# Fitting a nanobody to the ribonuclease P protein of Streptococcus agalactiae

The surface covered by this nanobody ran from a helix bearing exposed phenylalanines onto a neighbouring sheet, with polar and charged side chains around the rim. It belongs to the ribonuclease P protein component of Streptococcus agalactiae serotype Ia. All structures and binding outcomes here were computed, and none was tested experimentally.

Target sequence: MKKTYRVKSDKDFQMIFSRGKNVANRKFVIYYLEKEQKHFRVGISVSKKLGNAVVRNAIKRKIRHVLLSQKTALQDYDFVVIARKGVEELDYQALEKNLIHVLKIAGLI

Starting nanobody: QVQLQESGGGLVQPGGSLRLSCAASGFNIGDYLMSWVRQAPGEGREWVSSILTGFDLTYYADSVKGRFTIARDNVKNTLYLLMDSLKSDDTAVYYCAKTGRGPNGKRSETYWGQGTQVTVSS

Here is the predicted structure of the unmutated complex.
């Protein structure tokens, strides 16, 4: 996923959290902020509670693959995907199903 | 019923350190975005740091990164800001803020404390 599609600065994360809307299911929390822009930007956050760096990077990679598959359907907002406890135990197919579900609840797709 | 009580401000020399505390009552800080925001005389409010306490995800303004540390104690229901290498530009009233997760699809709401004065001068 290109750099321009990433939420990078701590200020941008904070703005999304403090001013945005949020939704959750059992596996994910989504914070999102509607704004005028050319395309979406996404941040991915995985707590150290979910595992070591290898485990967390694997979770992030799976999340990025799902988001890439939804690229043309995603609203052009800033959003943050936060993995909840239990995501580390999911295979790709289960993770995909849960992430698509919460993205639909958020109205991001 | 929601209360935020900041403390630990004071007068300090440049290069010094302070620890600010924010005692919370009426809610569990573990469920919220907790923030420090400061306001210098004649200036607008400047965001300093936040912690999404349920996930231990921390965020810092560029002006304080590497010098300030946000922390929490869920047993004491208290938020902290550890400030090192203080500069005159850090002089401000520091506010603790609680931002709630709204219900699905609703915007978050923010509650502010009363503030504590930090003055950095030689």
């Amino acid at each position: 996923m290109k750099k321009t599609y990433r939420v990078k600065s701590d200020k941008d994360f904070q703005m999304i959290f403090s001013r945005g809307k949020n939704v959750a299911n059992r596996k994910f929390v989504i914070y999102y902020l509607e704004k005028e822009q050319k395309h979406f930007r996404v941040g991915i956050s995985v707590s150290k509670k979910l595992g070591n760096a290898v485990v967390r990077n694997a979770i992030k990679r799976k999340i990025r693959h799902v988001l890439l598959s939804q690229k043309t359907a995603l609203q052009d907002y800033d959003f943050v995907v936060i993995a909840r406890k239990g995501v580390e135990e999911l295979d790709y197919q289960a993770l995909e199903k849960n992430l698509i579900h919460v993205l639909k609840i958020a109205g991001l797709i | 019923q929601v209360q935020l009580q900041e403390s630990g401000g004071g007068l300090v020399q440049p290069g010094g350190s302070l620890r600010l505390s924010c005692a919370a009552s009426g809610f569990n800080i573990g469920d919220y975005l907790m923030s420090w925001v400061r306001q210098a005389p004649g200036e607008g409010r400047e965001w300093v740091s936040s912690i999404l306490t349920g996930f231990d995800l921390t965020y810092y303004a560029d002006s304080v990164k590497g010098r300030f540390t946000i922390a929490r104690d869920n047993v004491k229901n208290t938020l902290y800001l550890l400030m090192d290498s203080l500069k005159s530009d850090d002089t401000a009233v520091y506010y603790c803020a609680k931002t709630g997760r709204g219900p699905n699809g609703k915007r978050s709401e923010t509650y502010w404390g009363q503030g504590t004065q930090v003055t950095v001068s030689s």

Numbering runs sequentially along each chain and follows no antibody scheme. Each variant was built on and compared with the baseline, meaning the best design up to that point.

## The helix face and the loops around it

L52W/Y59I, placed in the starting design, shifted predicted binding very unfavorably. In the binder's CDR2, Leu52 had rested on target Phe17 and Tyr31, and Tyr59 on target Asp10, Phe13 and Phe17. The variant could not be placed reliably. Crowding at 52 and loss of the ring at 59 were both plausible causes.

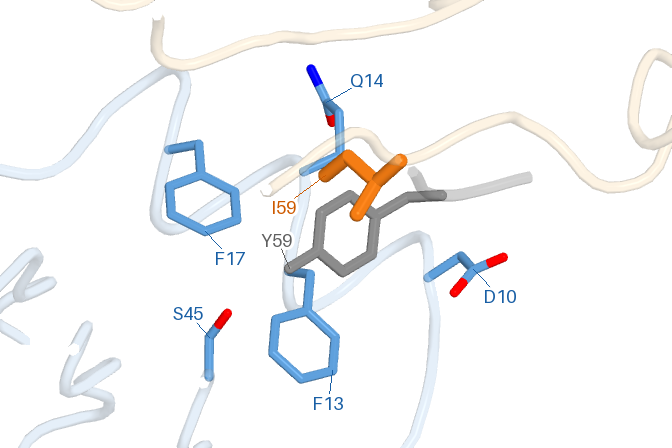
Y59I beside target Asp10, Phe13 and Phe17, with the old side chain gray, the new one orange and target residues blue. In every panel, a dashed line is a polar contact in that particular model; the text follows the consensus of the predictions, so the two can differ.

L52R/G102P left the nanobody a much weaker predicted binder, without a dependable pose. Binder Gly102 had only grazed target Asn22, whereas Leu52 had sat against aromatic rings. Burying a charge there was probably costly, although proline could also have distorted CDR3.

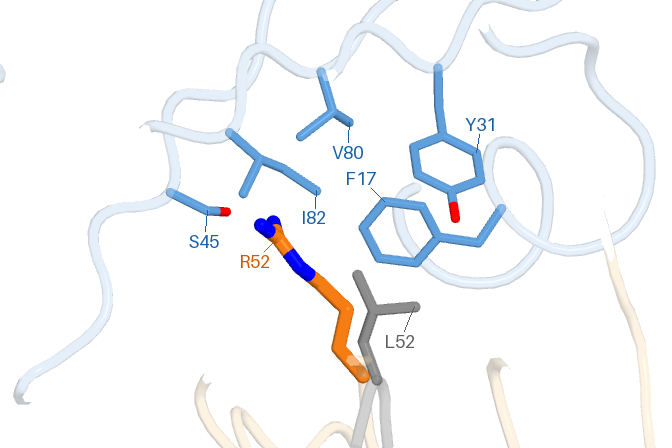
L52R laid onto the earlier design's pose, near target Phe17, Tyr31 and Ile82.

When L33F/P103V/N104D was introduced, predicted binding improved, and this became the baseline. In CDR1, Phe33 kept leucine's contacts with target Phe17 and Ser18 and also reached Gln14, suggesting that the ring covered the helix more fully. In CDR3, Val103 touched the target only lightly, position 104 stopped packing against target Val23, and Arg101 lost its hydrogen bond to target Asn22.

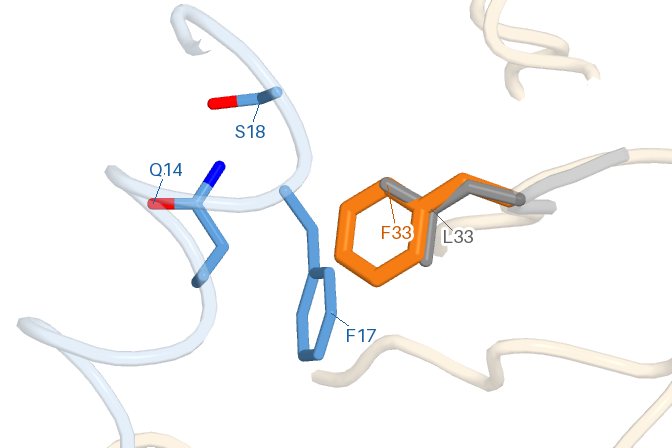
L33F beside target Gln14, Phe17 and Ser18.

The L52K/L57I/D104T variant was predicted to engage the target far less strongly than the baseline did. Binder Leu57 had lain against target Ser45 and Ile82, and binder Asp104 had brushed target Asn22. No trustworthy pose emerged, but a charge in the hydrophobic site of binder Leu52 was again a suspect.

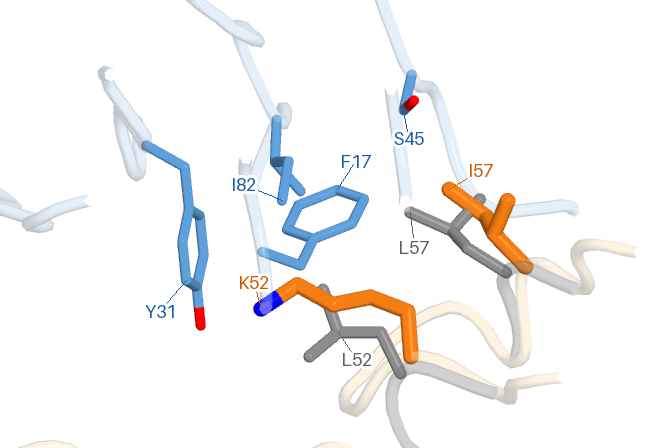
L52K and L57I overlaid on the earlier design's pose, with target Phe17, Tyr31, Ser45 and Ile82.

T53A/G54A shifted predicted binding favorably and was carried forward. Neither alanine made a steady target contact, and previously only Gly54 had skimmed target Lys49. Nearby, binder Leu57 traded target Ile82 for Phe17. The benefit was probably indirect, perhaps through the shape or stiffness of CDR2, since alanine allows fewer backbone conformations than glycine.

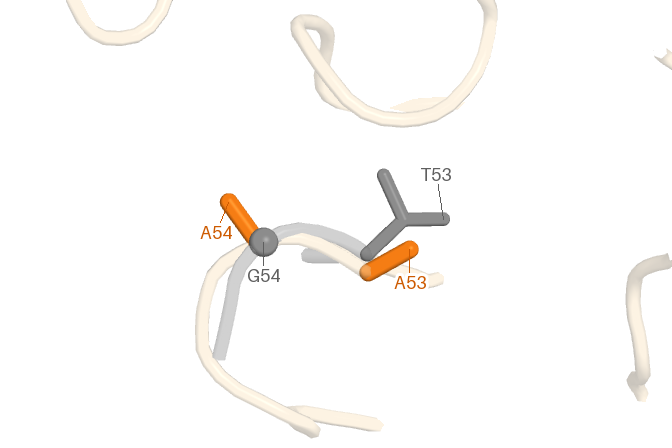
T53A and G54A, with no target residue close enough to be drawn.

## CDR2 and CDR3 across the helix and sheet

Y59P/V103Y made the nanobody a far weaker predicted binder, with no reliable placement. Binder Val103 had held no steady contact in this baseline, while Tyr59 had covered target Asp10, Phe13 and Phe17. Proline removes both the ring and a backbone hydrogen bond donor, so packing and local structure may both have suffered.

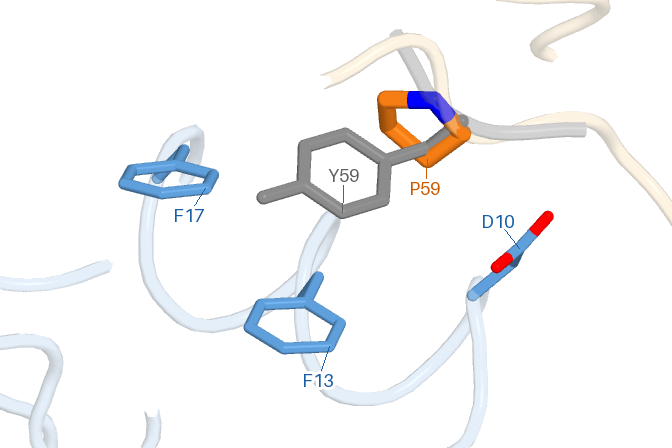
Y59P beside target Asp10, Phe13 and Phe17.

With L57I/R101K introduced, modelled binding weakened sharply. Binder Ile57 lost target Phe17 and hardly reached Ser45, while binder Lys101 only brushed target Gly20 and Asn22, where arginine had packed against Asn22. Backbone hydrogen bonds appeared elsewhere, but binder Arg72 also came near the like-charged target Lys49. Even these conservative replacements apparently loosened the fit.

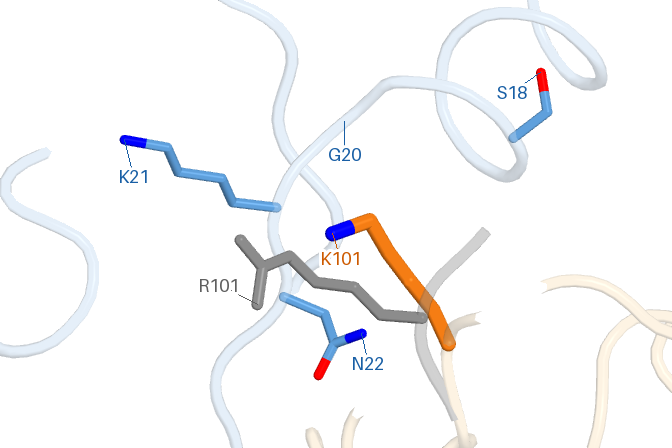
R101K near target Gly20, Lys21 and Asn22.

The F33Y/L52W/F55V variant engaged the target much less strongly than the baseline in the prediction. It altered the binder's packing on the helix at 33 and 52, and shrank Phe55, which had covered target Val29 and Ile82. Without a credible pose the effects could not be separated, though tryptophan at 52 had accompanied a large loss before.

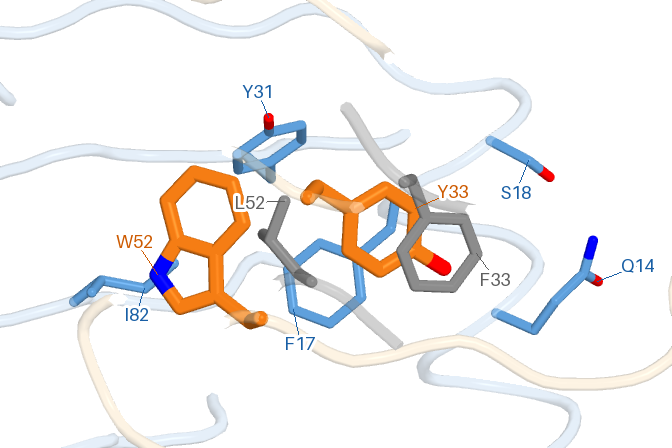
F33Y and L52W with target Gln14, Phe17, Ser18 and Tyr31.

Y59W/G105T, placed in the baseline, moved predicted binding far in the unfavorable direction. Binder Trp59 retained tyrosine's partners, and Thr105 gained packing on target Val23 that glycine had lacked. Binder Asp56 gained a salt bridge to target Lys49, while binder Leu57 lost target Phe17. These contacts did not explain so large a drop.

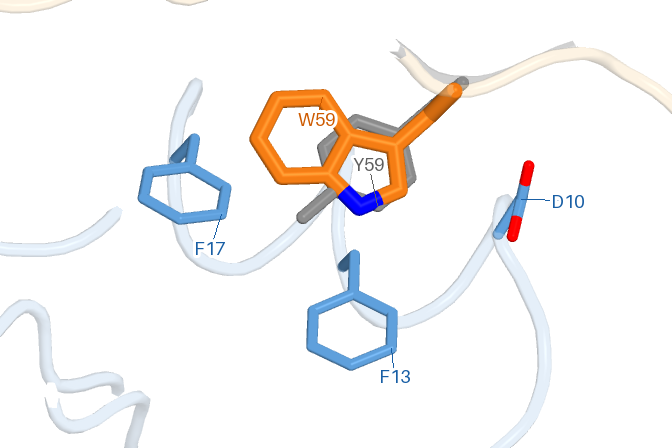
Y59W against target Asp10, Phe13 and Phe17.

F55L/G100S left a much weaker predicted binder whose pose was uncertain. Leucine may have been too small to replace binder Phe55 over target Val29 and Ile82. Binder Gly100 had made no lasting contact, but its flexibility could have mattered to CDR3.

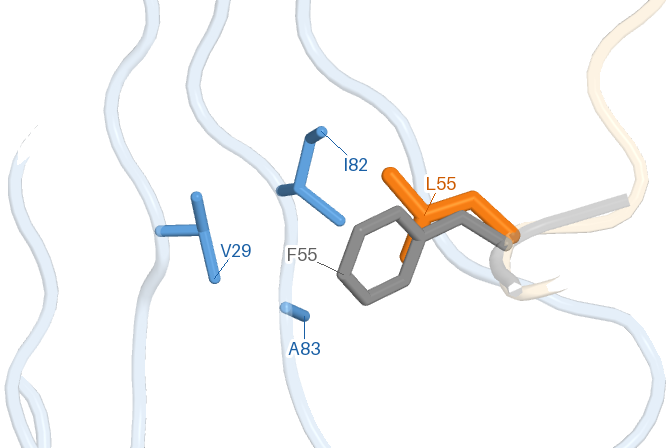
F55L laid onto the earlier design's pose, beside target Val29, Ile82 and Ala83.

When G30N/F33L was introduced, predicted binding weakened. Binder position 30 had no steady contact before or after, and restoring Leu33 gave up target Gln14 while keeping Phe17 and Ser18. Binder Leu57 also slipped from target Phe17 to Ile82. A salt bridge gained between binder Asp56 and target Lys49 evidently did not compensate.

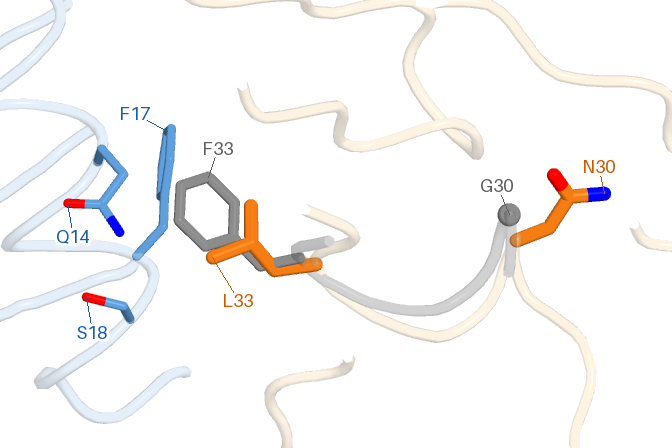
G30N and F33L, with target Gln14, Phe17 and Ser18.

The Y59N/R101Y variant was computed to engage the target far less strongly than the baseline. Binder Asn59 kept target Asp10 but lost Phe13 and Phe17, and binder Tyr101 lay on target Gly20 and Lys21 instead of Asn22. A short polar side chain at 59 probably left the helix's aromatic patch poorly covered.

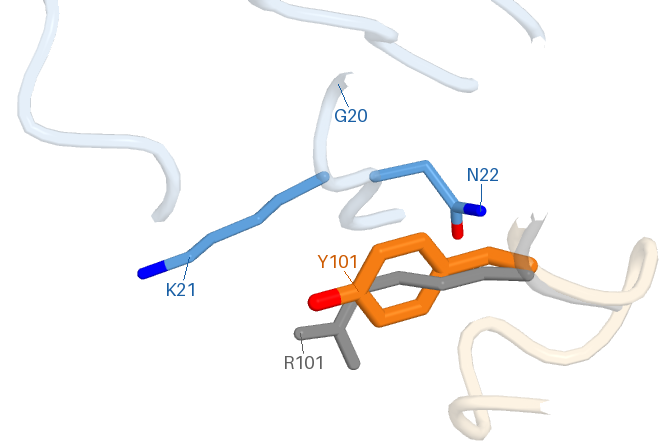
R101Y beside target Gly20, Lys21 and Asn22.

Y59T/R101H shifted predicted binding very unfavorably. Binder Thr59, like asparagine, held only target Asp10. Binder His101 exchanged packing on target Asn22 for a hydrogen bond to the Gly20 backbone. The new polar contact seemed a poor trade for the lost packing.

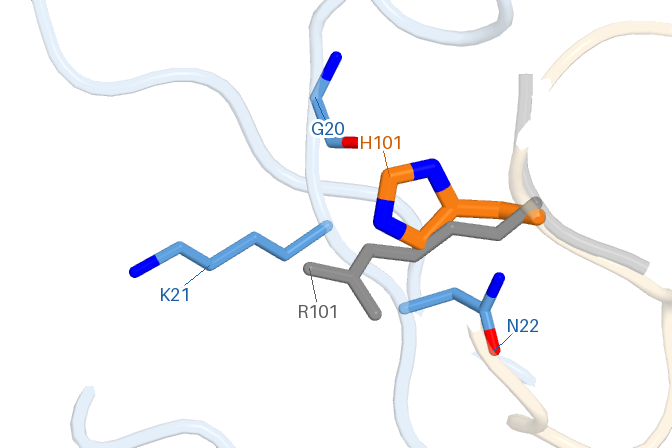
R101H beside target Gly20, Lys21 and Asn22.

## The CDR3 rim and the neighbouring core

T99S/G102D made the nanobody a stronger predicted binder and became the baseline. Binder Ser99 gave up threonine's contact with target Ser18, but Asp102, where glycine had made no steady contact, formed a backbone hydrogen bond to target Asn22. Binder Val103 did likewise, and the previously introduced Asp104 formed a salt bridge with target Arg84. Because the gains involved backbone and neighbours, CDR3 had probably settled into a better position.

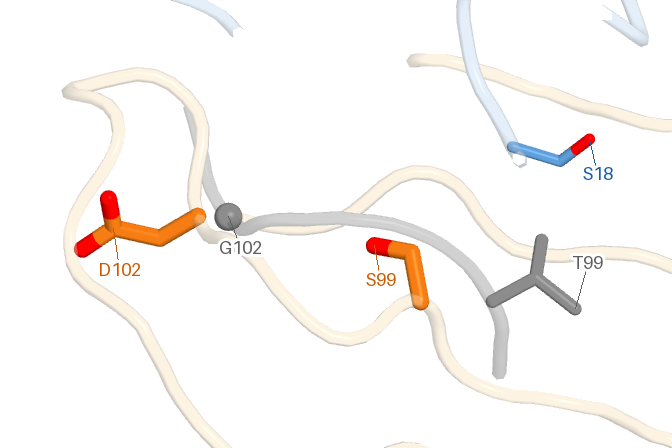
T99S and G102D, with target Ser18.

Once F33L/R101Q was introduced, modelled binding weakened. Binder Leu33 again fell short of target Gln14. Binder Gln101 kept the packing on target Lys21 that arginine made in this baseline and added a hydrogen bond to the Gly20 backbone, but the bridge from binder Asp104 to target Arg84 disappeared. Either loss could have contributed.

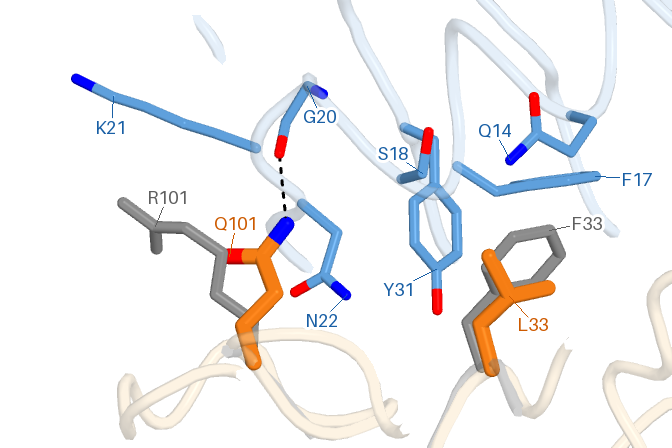
F33L and R101Q with target Gln14, Phe17, Gly20 and Lys21.

The F55M/D102H variant was predicted to engage the target much less strongly than the baseline. Binder Met55 still lay on target Val29 and Ile82, and His102 kept the backbone bond to target Asn22. The losses were elsewhere: binder Asp56 no longer hydrogen bonded to target Ser47, and the salt bridge to target Arg84 broke. Both loops may have been subtly displaced.

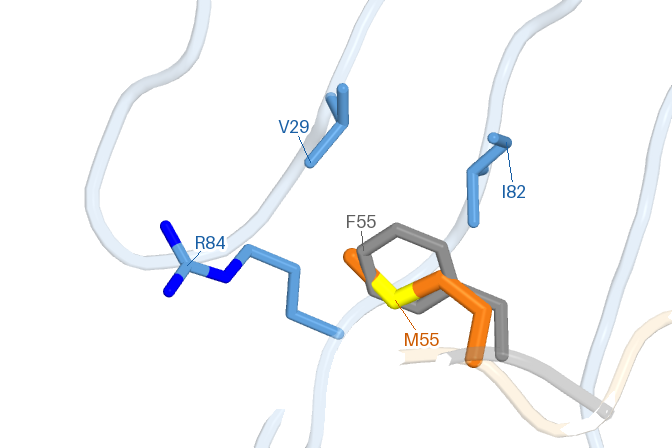
F55M near target Val29, Ile82 and Arg84.

F33L/E109G, placed in the baseline, shifted predicted binding unfavorably. Binder position 109 had no steady contact with either side chain, leaving the loss of target Gln14 at binder position 33 as the visible change. Leucine had now fared worse alongside three different replacements, which supported phenylalanine without strictly isolating it.

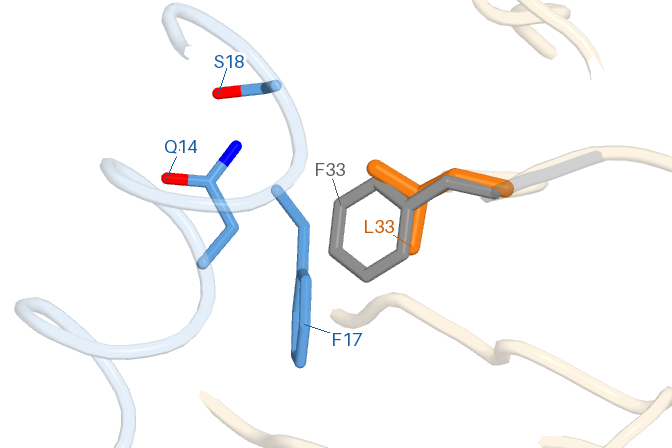
F33L against target Gln14, Phe17 and Ser18.

Y59K/V103W left the nanobody a far weaker predicted binder. Binder Lys59 formed a salt bridge with target Asp10 and kept Phe13, while binder Trp103 added packing on target Val29 and Arg84. However, binder positions 52 and 59 both lost target Phe17, Arg101 left target Lys21, and Asp104 lost its salt bridge. Uncovering the central ring plausibly helped outweigh the gains at the rim.

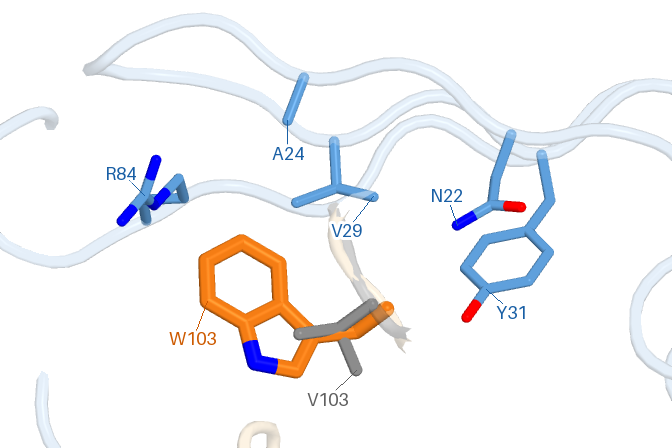
V103W among target Asn22, Val29, Tyr31 and Arg84.

With A54L/D104N introduced, predicted binding stayed about the same, and the baseline was retained. Binder Leu54 just reached target Lys49, where alanine had made no steady contact. Binder Asn104 replaced the salt bridge with glancing contacts to target Asn22, Val23, Ala24 and Arg84. That bridge therefore looked dispensable, unless leucine offset its loss.

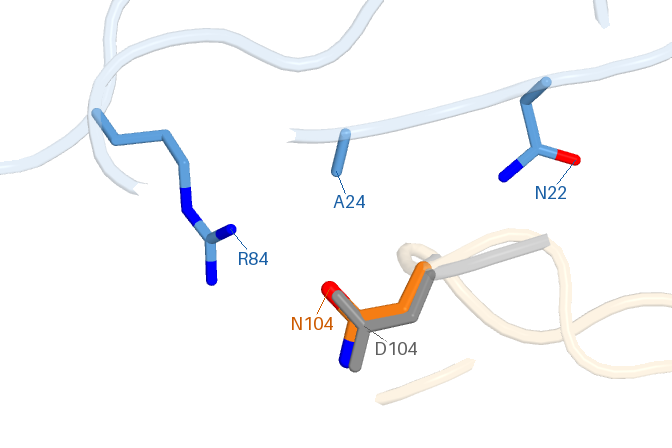
D104N near target Asn22, Ala24 and Arg84.

## The whole interface

The best design carried L33F/T53A/G54A/T99S/G102D/P103V/N104D. It had a confidently modelled interface and was predicted to bind far better than the starting nanobody.

Final sequence: QVQLQESGGGLVQPGGSLRLSCAASGFNIGDYFMSWVRQAPGEGREWVSSILAAFDLTYYADSVKGRFTIARDNVKNTLYLLMDSLKSDDTAVYYCAKSGRDVDGKRSETYWGQGTQVTVSS

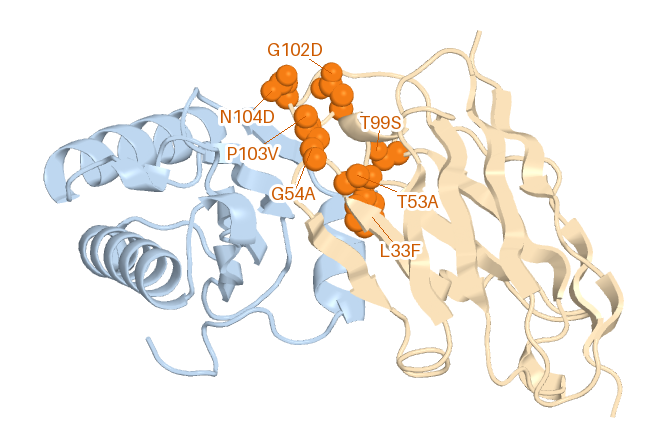
The final complex, with the target pale blue, the binder pale orange and side chains that differ from the start as orange spheres.

The predictions favored close hydrophobic cover of target Phe17 and its surroundings: phenylalanine at binder position 33, leucine at 52 and tyrosine at 59. On the sheet, they favored binder Phe55 over target Val29 and Ile82, and binder Leu57 against target Ser45. Binder framework residues Trp47, Tyr60 and Lys65 held the region around target Asp10, and binder Asp56 paired with target Ser47 and Lys49, though these were never varied.

At the rim, the preferred binder had alanines at 53 and 54, arginine at 101, and a CDR3 whose backbone at 102 and 103 hydrogen bonded to target Asn22. A negative charge at 104 appeared optional.

The predictions disfavored variants with charge or extra bulk at binder position 52, a nonaromatic residue at 33 or 55, isoleucine at 57, or any tested replacement of Tyr59 or Arg101. Because replacements always came in groups, these preferences remain inferences, best supported where the same pattern recurred with different partners.